# Reading the interface of a minibinder against a heavy-metal-associated domain

The target was a heavy-metal-associated domain-containing protein from Candidatus Jettenia sp. AMX1, and the starting design was a helical minibinder of 65 residues.

Target sequence: MIKVVHDAGFHTSLPDNLAFRIDNLTSISDAERLRQVLDELPGVTTKDIALDTREVAINYYEGWIRFARKIVKTLEDNGFKAHILTDTIIFETEGMVEVEAHDVRAYLLGVFGVCNSDVGVDTSTIKVVFYRGWTTKEKLIKTIEERGNTKVKQDLWY

Starting binder sequence: PVPQLLRMTDEVLADPEPPPEMRKSAKFLKRILREGDLTDDEMRAATPKTEELYRDWRRARAARQ

The two are predicted to dock like this:
């Protein structure tokens, strides 16, 4: 019982995932070399390497995420043109006042996986940048509408 | 603090049989500490990470004896 409760539903205690695009990932031998480089990094497990999209997905323990810049550097030093994949959504809203916008930004930055957020009161827009797959637009919309006392009218992905 | 942190990573790497993840951690931490250009957040994270690695390594080594 206690073990099942502690194992189930503790998403925030799991290692972080990262995805990279590798612009020069063109062959199976490149993929094998990439895996070898990743295998030497602390707390990294390679989940998938997709040659057709030139992407790699890894698990990466949460404490090591602060060094993601240095992982990109390591890949670059080994000849890979790598960058971390994020998604950006711009939400158009019915609007909110400055105090509500400040609160919404703070709560969005607390959502697991959100890297950055900007709220444009003048434009009634909210920009959210998050690590691919770490959150969903539904969770972001819920936060925006509850904390901003507003409605999301549409979302534009980048 | 960097000279002391580097000494900790060096002690782990001098062990012929450290737990594999500790070897990887020590190599990575040594590299980023020697390269420098760490942001303030990265430096604040590197210090406790290195200290935790060293403490855990000493515990694991003592258990081998």

The site combined a helical stretch of the target (G63, W64, R66, F67, R69, K70 and T74) with nearby loop residues (L41, P42, G43 and Y61), placing hydrophobic surface beside positive charges. The binder approached with its second and third helices and the loop between them. All structures and binding outcomes here were computed, and none was measured. Each round altered the current lead, initially the starting design, and was compared with it.

## Round 1: F28->E + A46->M

Binder F28, in helix 2, lay against target L41, P42, W64, F67 and K70, while A46, in helix 3, touched target F67.

Predicted binding was far weaker, and the complex could not be modelled reliably. Burying a carboxylate on hydrophobic surface was probably costly, though the larger methionine may also have crowded F67.

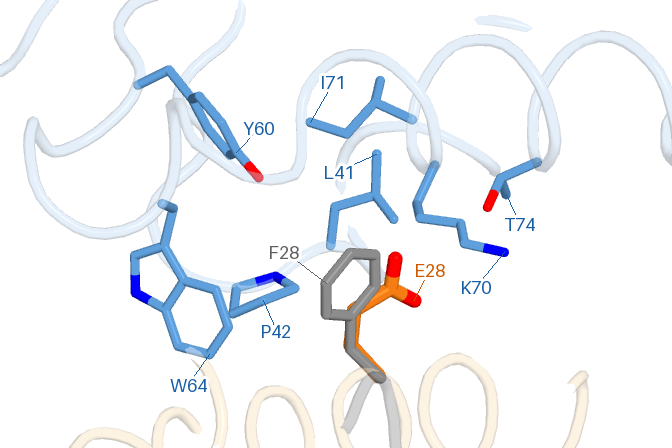
F28->E laid onto the earlier pose near target L41, P42, W64 and K70, with the old side chain gray, the new one orange and target residues blue. In every panel, a dashed line is a polar contact in that particular model; a bond that most other predictions lack is treated as absent in the text.

## Round 2: S25->A + F28->M + P48->E + K49->M

In helix 2, S25 touched target W64 and F28 covered the hydrophobic patch. In helix 3, P48 had no consistent contact, and K49 rested on target G63 and W64.

This variant was expected to be a stronger binder and became the current lead. The binder shifted: A25 and K24 met target Y61, M28 lay across Y61, G63, W64 and F67, and M49 covered G63 and F67. Binder K27 and R31 reached target P42 and L41, respectively, while K24 left target D39 and E40, and L29 left W64. E48 stayed clear of the target. Flexible, nonpolar methionines may have suited the aromatic surface, but no change could be credited alone from this round.

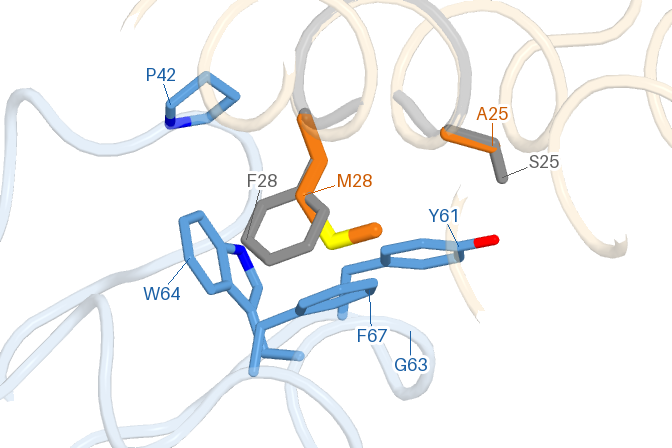
F28->M and S25->A near target Y61, G63, W64 and F67, with the old binder laid onto the new pose.

## Round 3: A25->V + E35->V + L38->Y + E42->K

Binder A25 touched target Y61, E35 formed a salt bridge with target K70, and loop residue L38 leaned on that same lysine. E42, in helix 3, lay against target F67 and paired with R69.

The combination was predicted to impair binding severely, leaving no dependable binding orientation. Losing acidic partners for the target's positive residues, and placing a lysine beside R69, offered a plausible explanation, although added bulk at 25 or 38 could have contributed.

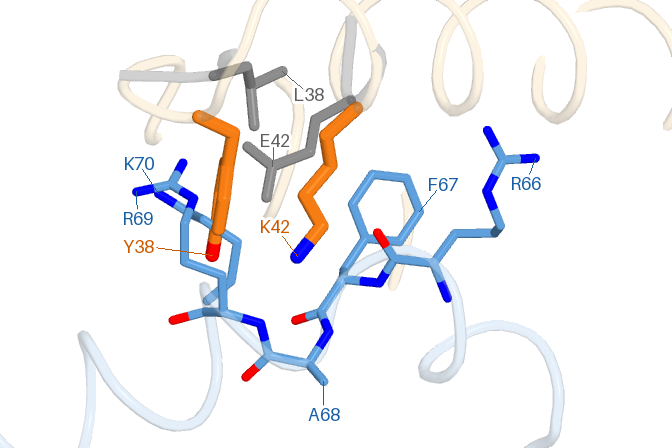
E42->K and L38->Y laid onto the earlier pose near target F67, R69 and K70.

## Round 4: K24->V

Binder K24, in helix 2, rested against target Y61.

The variant outperformed the current lead in silico and replaced it. V24 touched the same tyrosine, so the contacts alone did not explain the gain. A compact nonpolar side chain may have covered the ring more cheaply than a flexible, charged one.

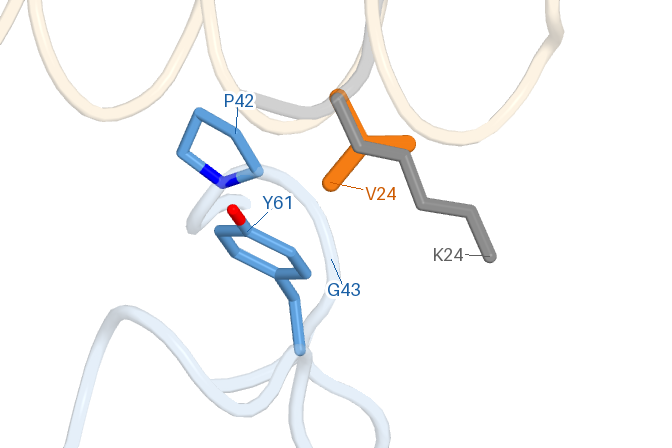
K24->V near target P42, G43 and Y61.

## Round 5: A25->S + T39->D

Binder A25 sat against target Y61, and T39, in the loop, only grazed target R69.

Predicted binding was stronger, and both changes were carried forward in the current lead. The restored serine kept the contact with Y61 and added a hydrogen bond to it. D39 formed a salt bridge with R69, while the one between binder E35 and target K70 disappeared. Either new polar interaction could have accounted for the gain.

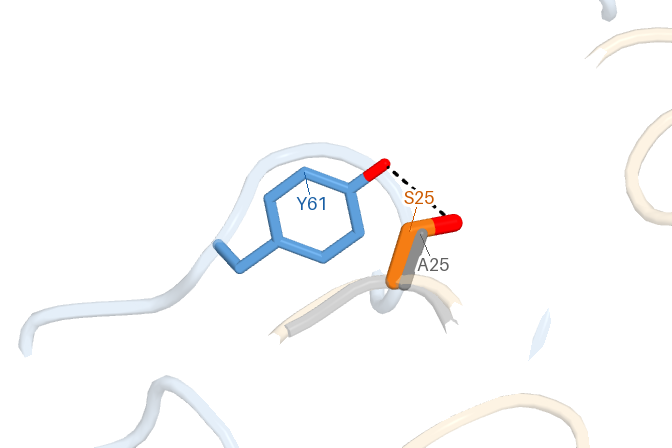
A25->S beside target Y61.

## Round 6: D37->Y

Binder D37, in the loop, made a hydrogen bond through its backbone to target R69.

The change was predicted to impair binding. Y37 lost that bond and merely brushed target K70. Side chains influence backbone shape, so the tyrosine may have unsettled the loop, besides removing a negative charge near positive target residues.

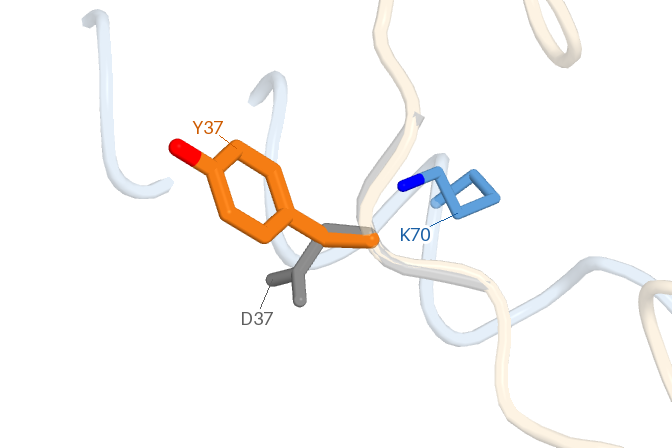
D37->Y near target K70, with the old binder laid onto the new pose.

## Round 7: I32->E

Binder I32, in helix 2, nestled against target W64, F67 and K70.

This design was expected to be a much weaker binder, and no convincing arrangement of the complex emerged. Although glutamate could in principle pair with K70, the position also faced aromatic rings, where shedding water from a charge was probably too costly.

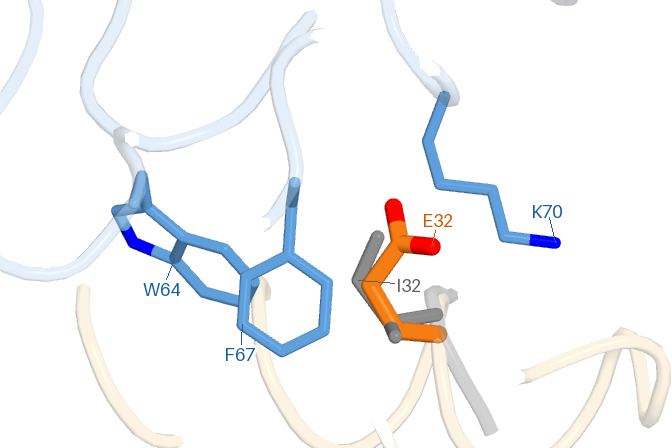
I32->E near target W64, F67 and K70.

## Round 8: S25->G + E42->R

Binder S25 touched and hydrogen-bonded to target Y61. E42 contacted target F67 and formed a salt bridge with R69.

The pair underperformed badly in silico, with the binder's placement left uncertain. Arginine would have faced a like charge at R69, while glycine removed the hydroxyl and tends to loosen helices. Their contributions could not be separated.

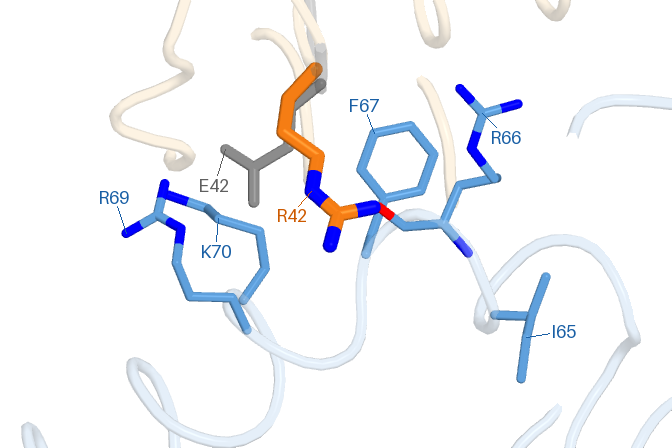
E42->R laid onto the earlier pose near target R66, F67, R69 and K70.

## Round 9: K27->E

Binder K27, in helix 2, lay against target P42.

Predicted binding was essentially unchanged, and the current lead was kept. E27 still touched P42, though binder I32 lost contact with target K70. Tolerance of a charge reversal suggested that the contact with proline relied on the side chain's carbon stem more than its tip.

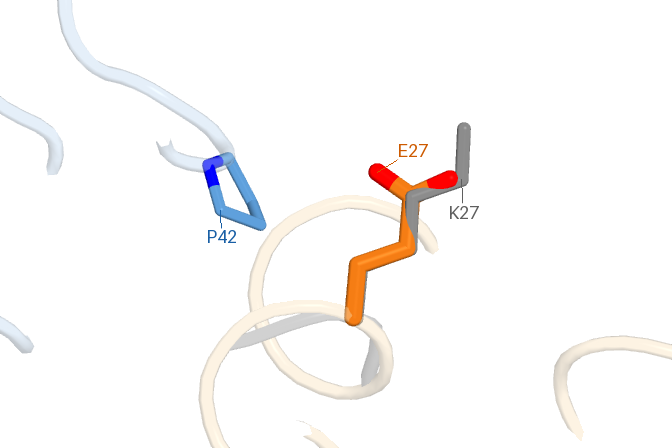
K27->E beside target P42.

## Round 10: Q4->E + S25->A + M28->F + R31->F

Binder Q4, in helix 1, had no lasting target contact, and S25 hydrogen-bonded to target Y61. M28 spanned target Y61, G63, W64 and F67, while R31, further along helix 2, touched L41.

The variant was expected to be a weaker binder. E4 remained off the interface, A25 touched Y61 without the hydrogen bond, and F28 kept methionine's partners. F31 reached L41, P42 and W64, but binder K27 lost P42 and M49 lost F67. The rings may have displaced neighboring contacts, and the missing hydrogen bond may also have mattered.

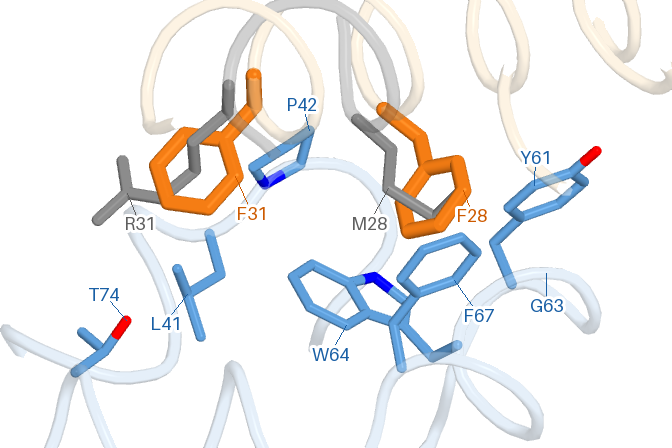
M28->F and R31->F near target L41, P42, Y61, W64 and F67.

## Round 11: L38->A + E42->Q

Binder L38 lightly touched target R69 and K70. E42 lay on target F67 and paired with R69.

Predicted binding was much weaker. A38 made no consistent contact, and Q42 retained F67 but lost the salt bridge. Binder I32 left target W64, and the backbone hydrogen bond from G36 to target K70 vanished. New salt bridges, from binder E35 and D37 to K70 and from D37 to K73, did not compensate. The charge at 42 probably mattered, but shrinking L38 could also have disturbed the loop.

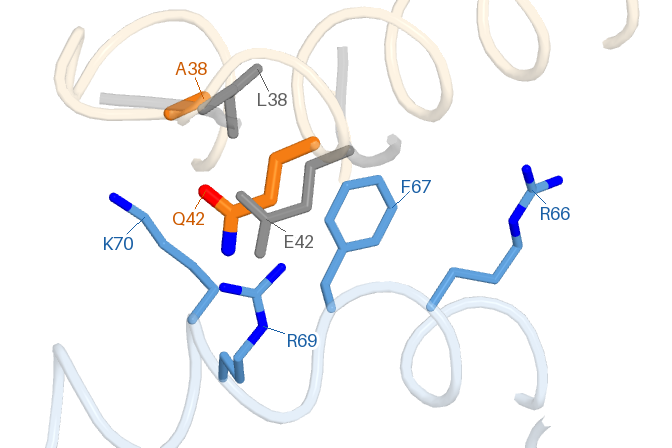
E42->Q and L38->A near target F67, R69 and K70.

## Round 12: V24->A + K27->R + I32->H + E42->K

Binder V24 touched target Y61, K27 touched P42, I32 sat against W64, F67 and K70, and E42 bridged to R69 beside F67.

These changes were predicted to impair binding greatly, and modelling gave no trustworthy docking. A polar ring at 32 and a positive charge at 42 were the likeliest causes, though neither was isolated.

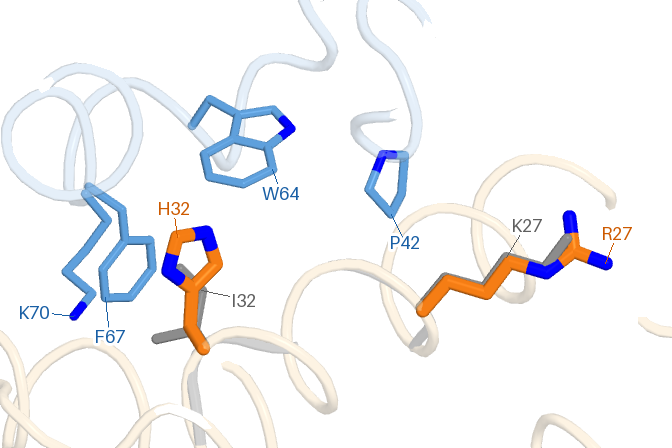
I32->H and K27->R laid onto the earlier pose near target P42, W64, F67 and K70.

## Round 13: K27->S + L38->I

Binder K27 rested on target P42, and L38 skimmed target R69 and K70.

The variant fell far behind the current lead in silico. S27 still touched P42, and I38 grazed only K70. Binder I32 lost target K70 and A45 lost R66, while E35 and D37 gained salt bridges to K70 and K73, respectively. These rearrangements did not readily explain so large a drop. Isoleucine's branching near the backbone may have reshaped the loop, or serine may have weakened helix 2.

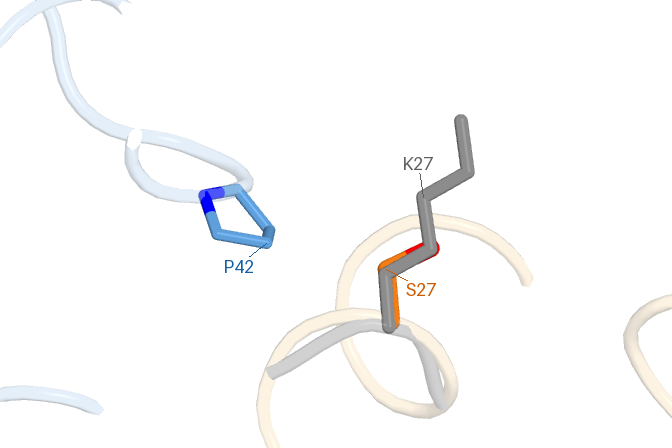
K27->S beside target P42.

## Round 14: V24->K + S25->K + M28->F + M49->L

Binder V24, S25 and M28 all met target Y61, with M28 extending across G63, W64 and F67. M49 covered G63 and F67.

The design was expected to be a far weaker binder. It slid toward an arrangement resembling the starting one, with K24 hydrogen-bonding to the backbone of target D39 and F28 lying on L41, P42, W64, F67 and I71. K25 met P42 and W64, and L49 met W64 and F67. Hydrogen bonds also formed from binder E21 to target G43 and from R31 to T74. None of the changed residues touched Y61, which suggested that the arrangement engaging this tyrosine was the more favorable.

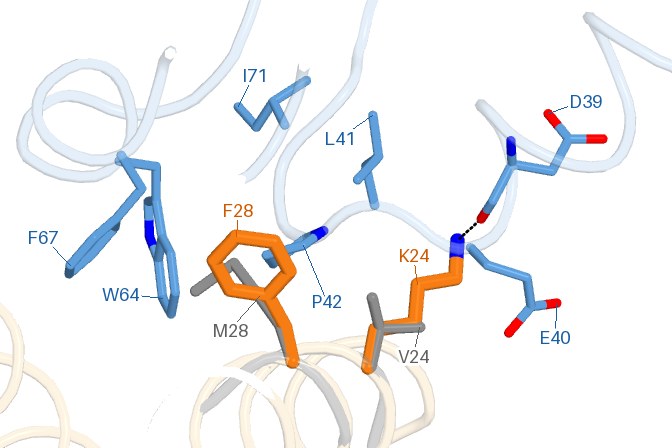
M28->F and V24->K near target D39, L41, P42, W64 and F67, with the old binder laid onto the new pose.

## Round 15: V24->I + M28->F + R31->F + D40->P

Binder V24 touched target Y61, M28 spanned Y61, G63, W64 and F67, and R31 touched L41. D40, in helix 3, had no regular target contact.

Predicted binding was weaker. I24 and F28 kept their predecessors' partners, and P40 stayed off the interface. F31 again added P42 and W64, while binder K27 lost P42 and M49 lost G63. As in round 10, the paired phenylalanines may have gained surface at their neighbors' expense.

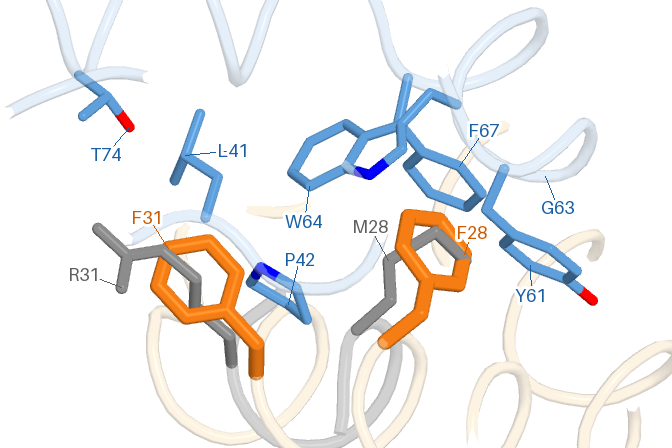
M28->F and R31->F near target L41, P42, G63, W64 and F67.

## Round 16: K27->Y + M28->Q + I32->T + G36->S

Binder K27 touched target P42, and M28 and I32 shared target W64 and F67. The backbone of loop residue G36 hydrogen-bonded to target K70.

The set underperformed by a wide margin in silico and yielded no credible bound structure. Making both 28 and 32 more polar probably undermined the hydrophobic center, and replacing glycine may have strained the loop.

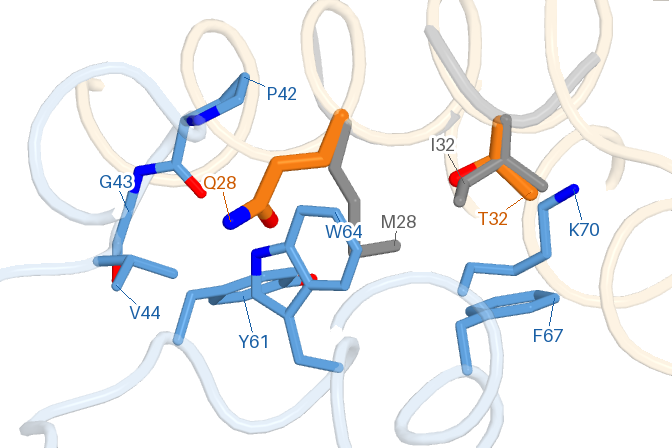
M28->Q and I32->T laid onto the earlier pose near target Y61, W64, F67 and K70.

## Round 17: M28->F

Binder M28 lay across target Y61, G63, W64 and F67.

On its own, this change was predicted to impair binding. F28 kept the same partners and binder R31 gained target P42, but in helix 3, A46 lost F67 and M49 lost both G63 and F67. The rigid ring seemed to hold that helix away from the target, a cost that may also have contributed in rounds 10 and 15.

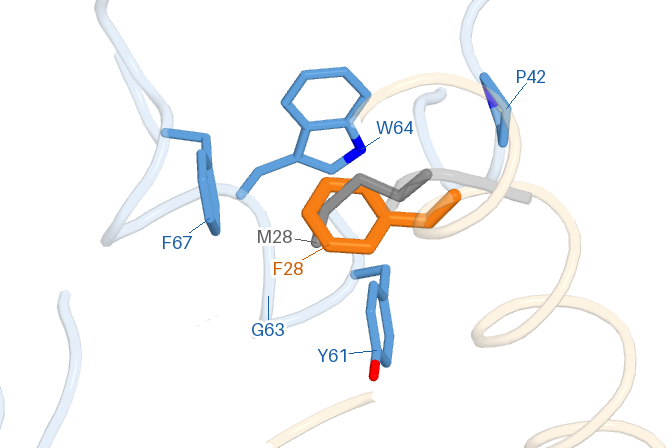
M28->F near target Y61, G63, W64 and F67.

## Round 18: I32->Y

Binder I32 fitted against target W64, F67 and K70.

Predicted binding was far weaker. Y32 retained those partners, binder E35 paired with K70, and M49 reached W64. However, S25 and M28 both lost target Y61, including the serine's hydrogen bond. The larger side chain probably levered helix 2 out of position.

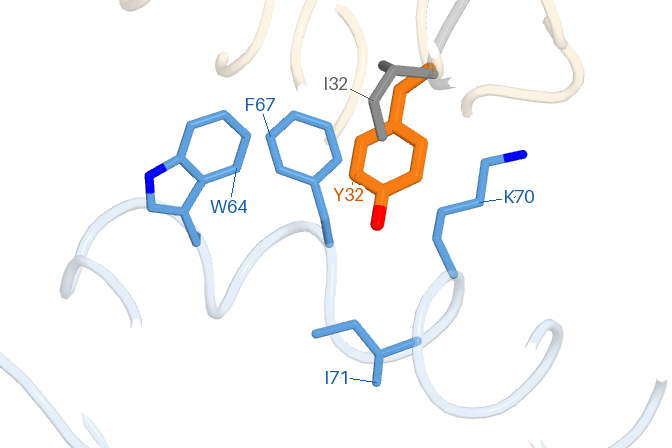
I32->Y near target W64, F67, K70 and I71.

## The final design and what this target wants

The best design overall came from round 5 and differed from the start by K24->V + F28->M + T39->D + P48->E + K49->M. It was expected to be a far stronger binder than the starting design, and its interface was predicted with confidence.

Final binder sequence: PVPQLLRMTDEVLADPEPPPEMRVSAKMLKRILREGDLDDDEMRAATEMTEELYRDWRRARAARQ

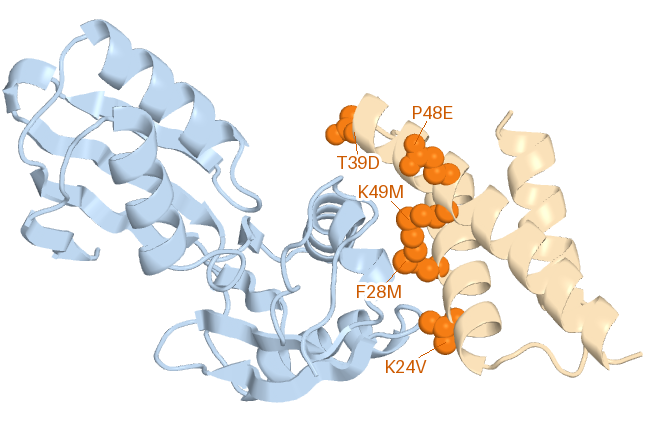
The whole final complex, with the target pale blue, the binder pale orange and side chains that differ from the start as orange spheres.

The predictions favored nonpolar side chains of moderate size over target W64 and F67. Binder position 28 did better with flexible methionine than with phenylalanine, and position 32 did better with isoleucine than with either a charge or a large ring. A46 and M49 completed the cover of F67, though neither was varied alone. Beside target Y61, the models favored valine over lysine at binder 24 and, less certainly, a small hydrogen-bonding serine at 25.

At the target's positive edge, the predictions favored acidic residues at binder 39 and 42 facing R69, and a loop retaining G36, D37 and L38, with backbone hydrogen bonds to R69 and K70. Only D37 among these was tested alone. Binder 27 accepted either lysine or glutamate against target P42.

The modelled results argued against polar residues at 28 and 32, removing or reversing the charge at 42, and added bulk that pulled the binder off Y61 or F67. Extra contacts at one position often failed to help when neighboring residues lost theirs.